Q: The target is the putative pre-16S rRNA nuclease from Desulforudis audaxviator: MRLMGLDIGDRRIGVALTDENGVAAYPLEVLERTSPEKDLRRITEIIDQYGVERVVAGLPKTLSGQIGPQGDKVLSFLDKLRVRSTVPVITWDERLTTAEVEKLLVSADLGRRRRRKVVDKLAATLILNSYLNSRKSGRNT

The starting nanobody, numbered sequentially like the target, is: QLQLVESGGGLVQAGGSMRLSCAASRNMNNGVMGWHRQAPGKQRELVAKILRSATAYADSVKGRFTISRDNTKNTVYLQMNSLKVEDTAVYYCAATGPYSPEVYWGQGTQVTVSS

The predicted pose of the binder on its target:
Amino acid sequence: MRLMGLDIGDRRIGVALTDENGVAAYPLEVLERTSPEKDLRRITEIIDQYGVERVVAGLPKTLSGQIGPQGDKVLSFLDKLRVRSTVPVITWDERLTTAEVEKLLVSADLGRRRRRKVVDKLAATLILNSYLNSRKSGRNT
Amino acid sequence: QLQLVESGGGLVQAGGSMRLSCAASRNMNNGVMGWHRQAPGKQRELVAKILRSATAYADSVKGRFTISRDNTKNTVYLQMNSLKVEDTAVYYCAATGPYSPEVYWGQGTQVTVSS
């Protein structure tokens, strides 16, 4: 089963995929957002092109577990995706910040522009890996 | 675990109207609810989906069918207008929550449109 991971930001959407067995996640691309209709069309095209069977989207939450203004924007977009999607779209709690990912990449001595591109791609991959790891622990039983 | 019960099906003349209802056994306010249909000898196809204010419709029913929900009653509705013989099918309610890929199905209700 191939899965897609989504990191939905204000200006960009990070896209990650797994292999067809759903074992290893890798970054695919970063979409520059234009309009909801164009954004949704590109996501749907990737789903069809790669035979994606499940979408996992990060949902930013506050420390108390509440959905703040950024989470509301993500949910509004995901509502449109869910009703149009031919495959299940689930939300996943994301707690790893972009700043923490960038901190790790600074320790790897990458340039600032290269770091930003890598951070955008990695966020979706980390969301997808977090989901995959929770399934291995049997939390769905 | 989650039960979905459809009602409102029956026989109707072409050009007529009918409203289907689907009651959920628990709160699905954050879940996608919708309708699929299966005509004899055909595969099951999407008719409509709703989540909060977002909706989507199959091209074959746009402008004729309207999906809505009453979250206080855990119920989703399908208003079907300008019915055609081609709309004859078993109509199934479906629901999916935001945290699991599981799809829950009702047992279906028959809609028959006669000419």
């Amino acid at each position: 089963m191939r899965l897609m991971g989504l990191d939905i930001g204000d200006r960009r959407i990070g896209v990650a995929l797994t292999d067809e067995n759903g074992v290893a996640a890798y970054p695919l691309e970063v979409l520059e957002r234009t309009s909801p209709e164009k954004d949704l069309r590109r996501i749907t095209e990737i789903i069809d092109q790669y035979g994606v069977e499940r979408v996992v989207a990060g949902l930013p939450k506050t420390l108390s577990g509440q959905i703040g203004p950024q989470g509301d924007k993500v949910l509004s977009f995901l509502d449109k995706l869910r009703v149009r999607s031919t495959v299940p779209v689930i939300t996943w709690d994301e707690r790893l910040t972009t700043a923490e990912v960038e901190k790790l990449l600074v320790s790897a001595d990458l340039g600032r522009r290269r770091r930003r591109k890598v951070v955008d791609k990695l966020a979706a991959t980390l969301i997808l890996n977090s989901y995959l790891n929770s399934r291995k622990s049997g939390r769905n039983t | 675990q989650l039960q979905l019960v459809e009602s409102g099906g029956g026989l109707v003349q072409a050009g007529g109207s009918m409203r289907l209802s689907c009651a959920a056994s628990r709160n699905m306010n954050n879940g996608v609810m919708g309708w699929h249909r299966q005509a004899p000898g055909k595969q099951r196809e999407l008719v409509a989906k709703i989540l909060r204010s977002a909706t989507a419709y199959a091209d074959s029913v746009k402008g004729r069918f309207t999906i809505s929900r009453d979250n206080t009653k855990n119920t989703v509705y399908l208003q079907m207008n300008s019915l055609k013989v081609e709309d004859t099918a078993v109509y199934y309610c479906a629901a999916t929550g935001p945290y699991s890929p599981e799809v829950y199905w009702g047992q279906g209700t028959q809609v028959t449109v006669s000419s």

A: Every structure and every effect on binding here is computed, and none is measured.

Q: The binder's Tyr99, in CDR3, only grazes the target's Ile90 and Thr91. If we make Y99W, do we lose predicted affinity?

A: Yes, predicted affinity falls, and the binder can no longer be placed reliably. The larger indole may be hard to fit beside this target strand. The starting design remains the parent.

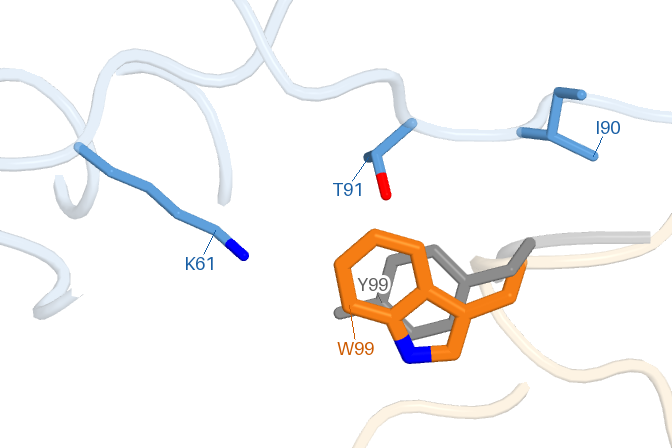
Y99W near the target's Ile90 and Thr91, with the old side chain gray, the new one orange and target residues blue. Throughout, dashed lines are the polar contacts of just the one model drawn; the text follows the consensus of the predictions, so the two can differ.

Q: The binder's Val32, in CDR1, rests against target Arg82. Its Lys49, in CDR2, touches target Val83 and hydrogen-bonds to the backbone of Ser85. Would V32Q+K49S be a step backward?

A: Yes, modelled binding worsens, and the docking becomes uncertain. Serine is probably too short to make lysine's hydrogen bond, though the polar glutamine could also be responsible.

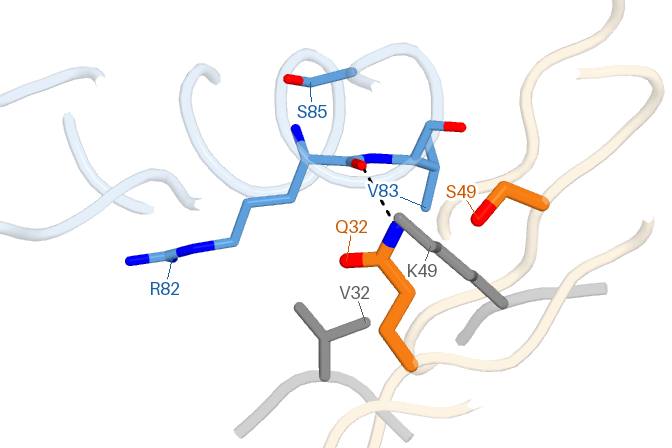
V32Q+K49S beside the target's Arg82, Val83 and Ser85.

Q: Would ordering V32L+T55L give me a better binder? It changes that same valine against target Arg82, along with CDR2's Thr55, which just brushes target Val83.

A: No, a worse binder is predicted, with no dependable placement. Leucine might crowd a spot that suits valine, but the two substitutions cannot be judged separately.

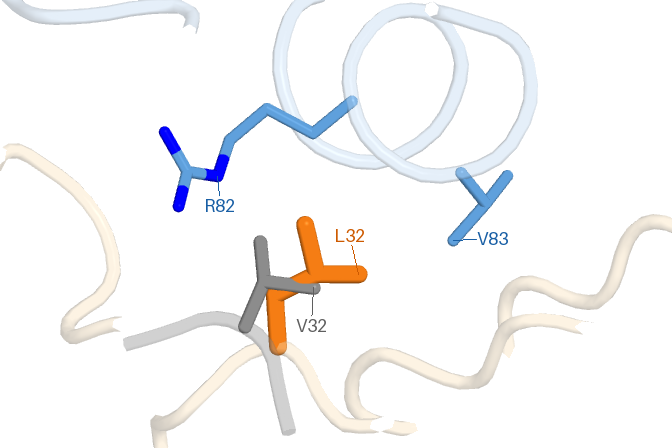
V32L beside the target's Arg82 and Val83.

Q: In CDR2, Leu51 lies against the target's Asp79 and Arg82, and Ala54 against its Asp79 and Val83. If we make L51A+A54G, do we lose predicted affinity?

A: Yes, it falls, and no clear binding mode emerges. Both substitutions remove carbon atoms that cover the target helix, and glycine may also loosen the loop.

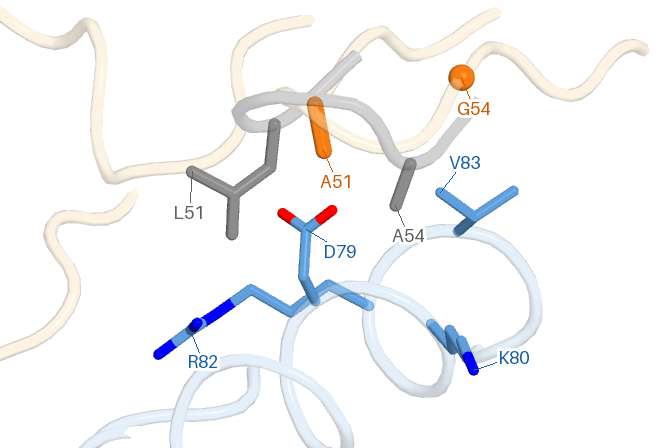
L51A+A54G with the target's Asp79, Lys80, Arg82 and Val83.

Q: Would I50V+L51R be a step backward? The binder's Ile50 hardly reaches target Val83, while Leu51 sits against target Asp79 and Arg82.

A: Yes, predicted binding worsens, and the contacts cannot be trusted. Arginine could in principle pair with Asp79, but it would also bring positive charge close to Arg82. The shorter valine may contribute too.

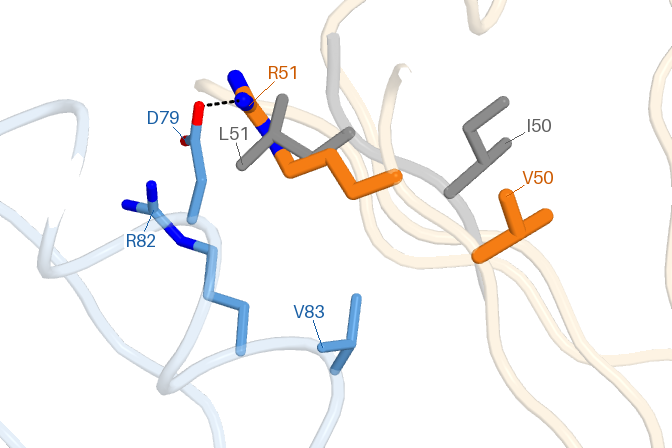
I50V+L51R near the target's Asp79, Arg82 and Val83.

Q: Pro101, in CDR3, leans on the target's Arg54 and Pro88, and binder Lys49 bonds to the target's Ser85 backbone. Would ordering K49F+P101M give me a better binder?

A: No, this candidate is expected to be worse, and its position on the target is unresolved. Phenylalanine cannot supply lysine's hydrogen bond, and losing proline may make CDR3 more flexible.

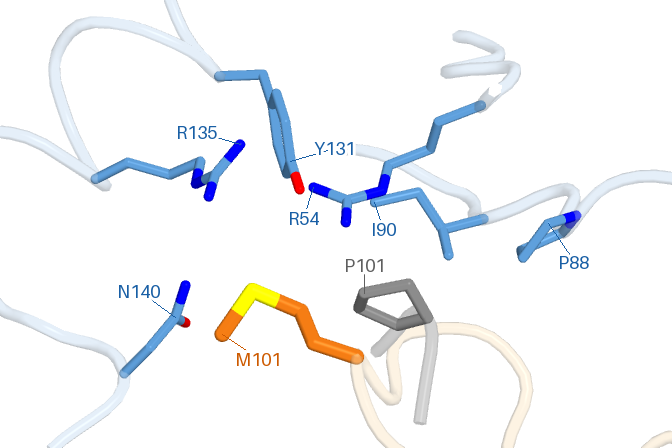
P101M laid onto the parent's pose, near target residues including Arg54, Pro88 and Ile90.

Q: In CDR3, Thr96 has no consistent target contact, while the backbone of Pro98 hydrogen-bonds with target Thr91. If we make T96N+P98L, do we lose predicted affinity?

A: No, we gain a great deal in the prediction, and this candidate becomes the parent. Leu98 keeps the bonds to Thr91, lies against target Arg82 and hydrogen-bonds to it through its own backbone. Asn96 finds no lasting partner, and binder Pro101 leaves target Pro88. Leucine covering the aliphatic part of arginine is a plausible reason, but neither substitution is tested alone.

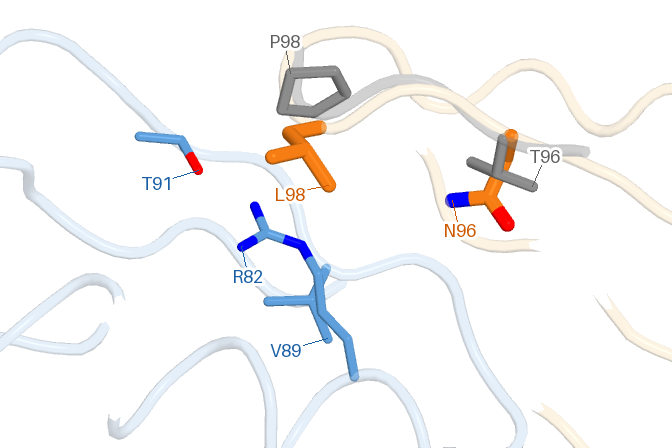
T96N+P98L with the target's Arg82, Val89 and Thr91.

Q: In this parent, CDR2's Ala56 touches target Val83 and Arg84, and Pro101 touches target Arg54 and Ile90. Would A56W+P101E be a step backward?

A: Yes, computed binding worsens. Trp56 keeps alanine's partners, while Glu101 forms a salt bridge with Arg54 and meets target Pro88. Binder Lys49 gains a bond to the target's Arg82 backbone, and binder Ala54 reaches target Lys80. However, Leu98 loses its backbone hydrogen bonds to target Arg82 and Thr91, which may outweigh those additions.

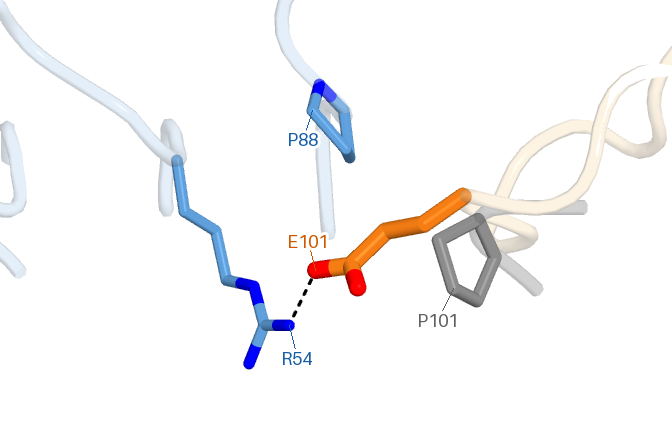
P101E beside the target's Arg54 and Pro88, with the parent laid onto the new pose.

Q: The binder's Tyr99 now rests on target Thr91, with Pro101 still against target Arg54 and Ile90. Would ordering Y99N+P101A give me a better binder?

A: No, a roughly equivalent one is predicted, so the parent stays. Asn99 hydrogen-bonds to target Arg82 and Thr91, including the latter's backbone, and touches Ile90. Ala101 meets target Pro88, and binder Ala54 reaches target Lys80, but Leu98 loses its bonds to Thr91. The gains and losses may cancel.

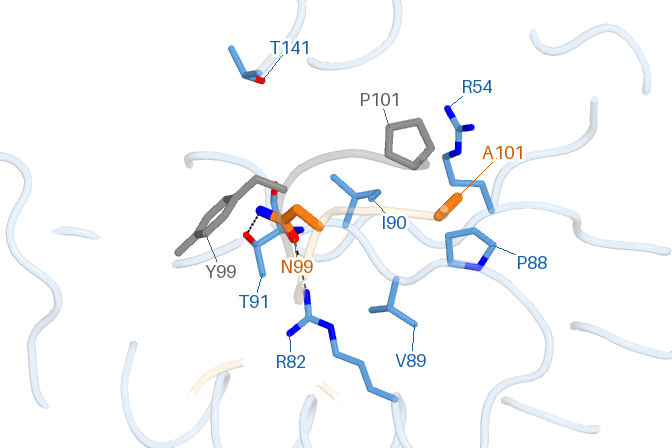
Y99N+P101A among target residues including Arg54, Arg82, Pro88, Ile90 and Thr91.

Q: Binder Lys49 still lies along target Val83 and bonds to the Ser85 backbone. If we make K49M alone, do we lose predicted affinity?

A: Yes, it falls steeply, leaving no credible docking. Methionine offers a similarly long, flexible chain without the charged amino group. That suggests the lysine's tip, which can donate a hydrogen bond to a backbone carbonyl just past the helix, is what matters.

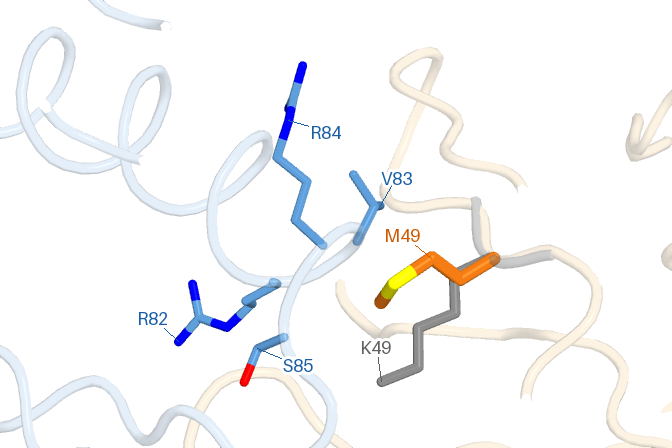
K49M laid onto the parent's pose, beside the target's Arg82, Val83, Arg84 and Ser85.

Q: CDR2's Arg52 forms a salt bridge with target Asp79, and CDR3's Ser100 skims target Ile90 and Thr141. Would R52L+S100F be a step backward?

A: Yes, modelled binding is far worse, with no settled arrangement. Leucine cannot replace the charge pairing, which is a likely cost, although a bulky ring at position 100 could hurt as well.

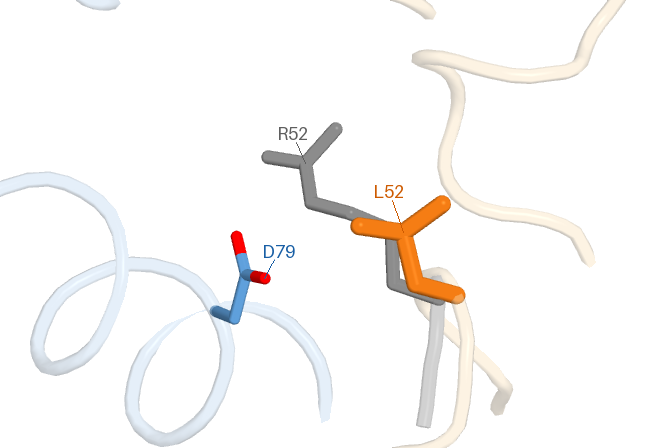
R52L laid onto the parent's pose, near the target's Asp79.

Q: Would ordering K49M+Y99T give me a better binder? It replaces the lysine that meets target Val83 and Ser85, and the tyrosine against target Thr91.

A: No, a far worse binder is predicted, and its placement is unreliable. K49M already does comparable damage alone, so threonine evidently fails to rescue it. We learn little about threonine itself.

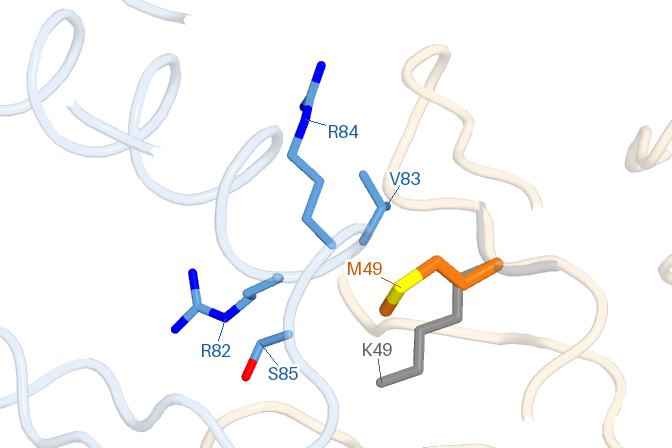
K49M from this candidate laid onto the parent's pose, with target residues Arg82 through Ser85.

Q: The binder's Ala54 contacts target Asp79 and Val83, and Thr55 lightly touches Val83. If we make A54L+T55N, do we lose predicted affinity?

A: No, we gain it, and both substitutions join the parent. Leu54 keeps alanine's contacts and extends to target Lys80, while Asn55 stays at the margin of Val83. Leucine probably covers more of the helix, whose charged side chains have nonpolar stems, but a contribution from asparagine cannot be excluded.

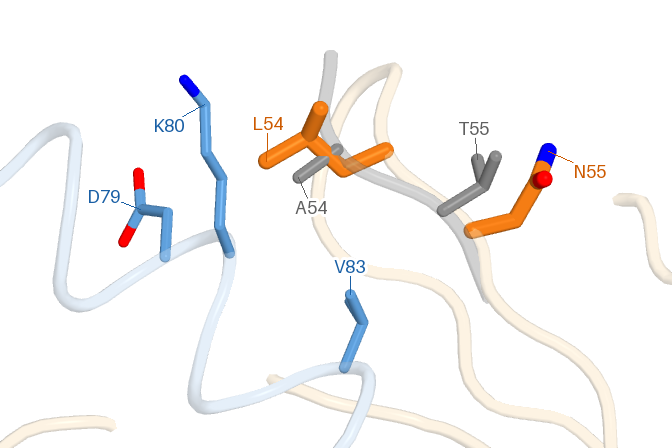
A54L+T55N beside the target's Asp79, Lys80 and Val83.

Q: Binder Ala56 sits against target Val83 and Arg84. Leu98 touches target Arg82 and makes backbone hydrogen bonds with it and Thr91. Would A56Y+L98P be a step backward?

A: Yes, predicted binding worsens greatly. Tyr56 keeps the same neighbours and binder Leu51 gains contact with Val83, but Pro98 only grazes Arg82 and lacks those hydrogen bonds. This fits an important role for Leu98, though the tyrosine may share the blame.

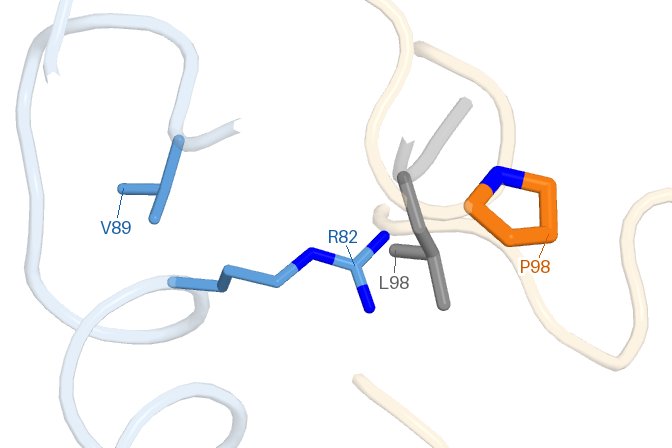
L98P near the target's Arg82 and Val89.

Q: Would ordering A56L alone, at that contact with target Val83 and Arg84, give me a better binder?

A: No, a much worse one is expected, and no trustworthy complex emerges. Alanine may sit so close to the helix that a branched side chain has no room.

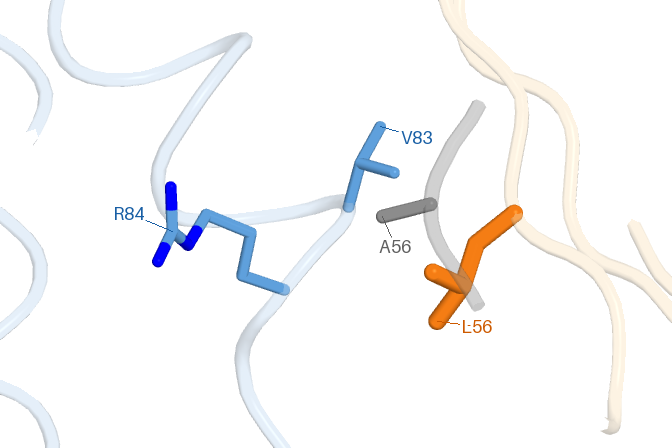
A56L beside the target's Val83 and Arg84.

Q: If we make A56F instead, replacing the same alanine against target Val83 and Arg84, do we lose predicted affinity?

A: Yes, it falls, though less severely than with leucine. Phe56 touches the same residues, so the contacts do not explain the loss. A flat ring may fit more easily than a branched chain while still being too large.

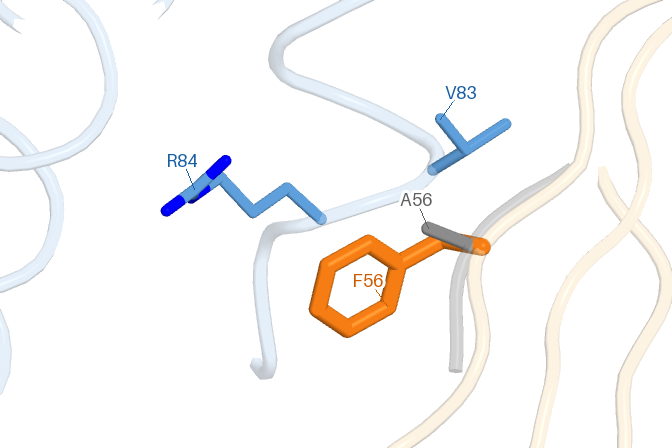
A56F beside the target's Val83 and Arg84.

Q: The binder's Leu54 covers target Asp79, Lys80 and Val83, and its Pro101 meets target Arg54 and Ile90. Would L54D+P101A be a step backward?

A: Yes, computed binding drops sharply, and the binder's position becomes uncertain. Aspartate removes nonpolar surface and may be repelled by Asp79. P101A is tolerated alongside Y99N, which points toward L54D without proving it responsible.

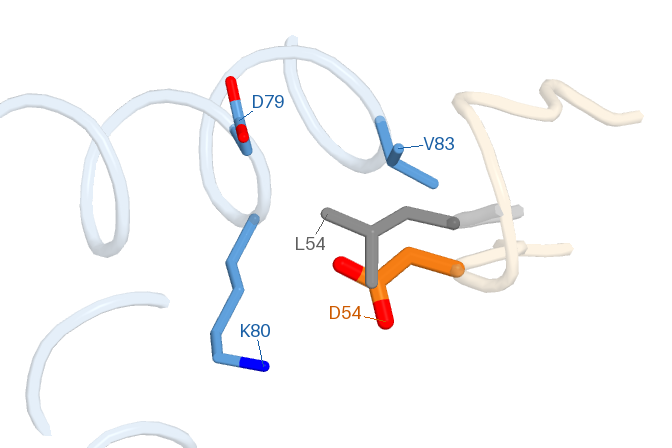
L54D near the target's Asp79, Lys80 and Val83.

Q: Binder Tyr99 still rests on target Thr91. Would ordering Y99N by itself give me a better binder than I have now?

A: Yes, a better binder is predicted, and it becomes the parent. Asn99 touches target Ile90 and hydrogen-bonds to both the side chain and backbone of Thr91. Binder Leu54 loses contact with target Val83, and Pro101 with Ile90. A compact amide seems to suit this strand's polar groups better than an aromatic ring does. P101A may mask that benefit in the earlier pairing, although the parents also differ.

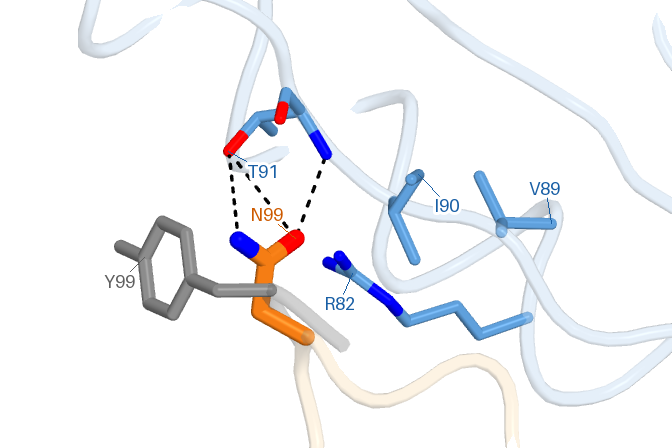
Y99N with the target's Arg82, Val89, Ile90 and Thr91.

Q: Which candidate ranks highest overall?

A: The one carrying A54L+T55N+T96N+P98L+Y99N. Its predicted binding is far better than the starting design's, and its interface is modelled with confidence. Its sequence is: QLQLVESGGGLVQAGGSMRLSCAASRNMNNGVMGWHRQAPGKQRELVAKILRSLNAYADSVKGRFTISRDNTKNTVYLQMNSLKVEDTAVYYCAANGLNSPEVYWGQGTQVTVSS

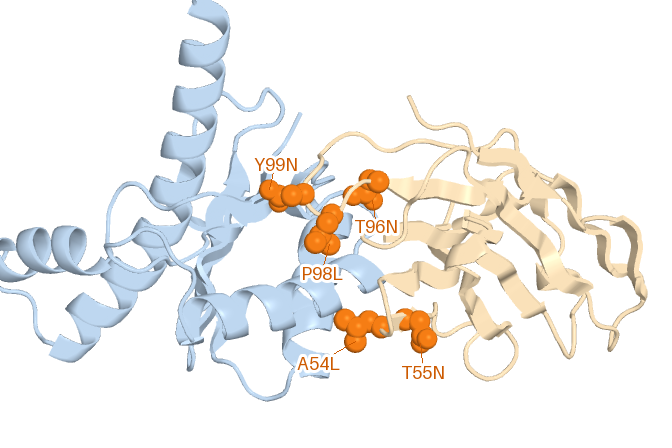
The whole final complex, with the target pale blue, the binder pale orange and side chains that differ from the start as orange spheres.

Q: What does this target want from a binder?

A: The predictions favor nonpolar cover over the target helix from Asp79 to Arg84, supplied by the binder's Val32, Leu51, Leu54, Ala56 and Leu98. Around that cover they favor specific polar partners: Lys49 for the target's Ser85 backbone, Arg52 for its Asp79, and Asn99 for its Thr91. Single substitutions support Lys49, Ala56 and Asn99, while the other preferences rest on paired changes.

The binder's Pro101 and Val103 also meet target Arg54 and Pro88, respectively. In the framework, Leu46 touches target Arg84 and Thr86, and Asp59 forms a salt bridge with target Arg41, though neither position is varied.

The predictions argue against removing the amino group at binder position 49, enlarging Ala56 or putting tryptophan at 99. Less directly, they disfavor replacing Val32 or Leu51, losing the positive charge at 52 and placing an acid at 54. Extra nonpolar bulk appears useful only where there is room for it, as with leucine at 54 and 98.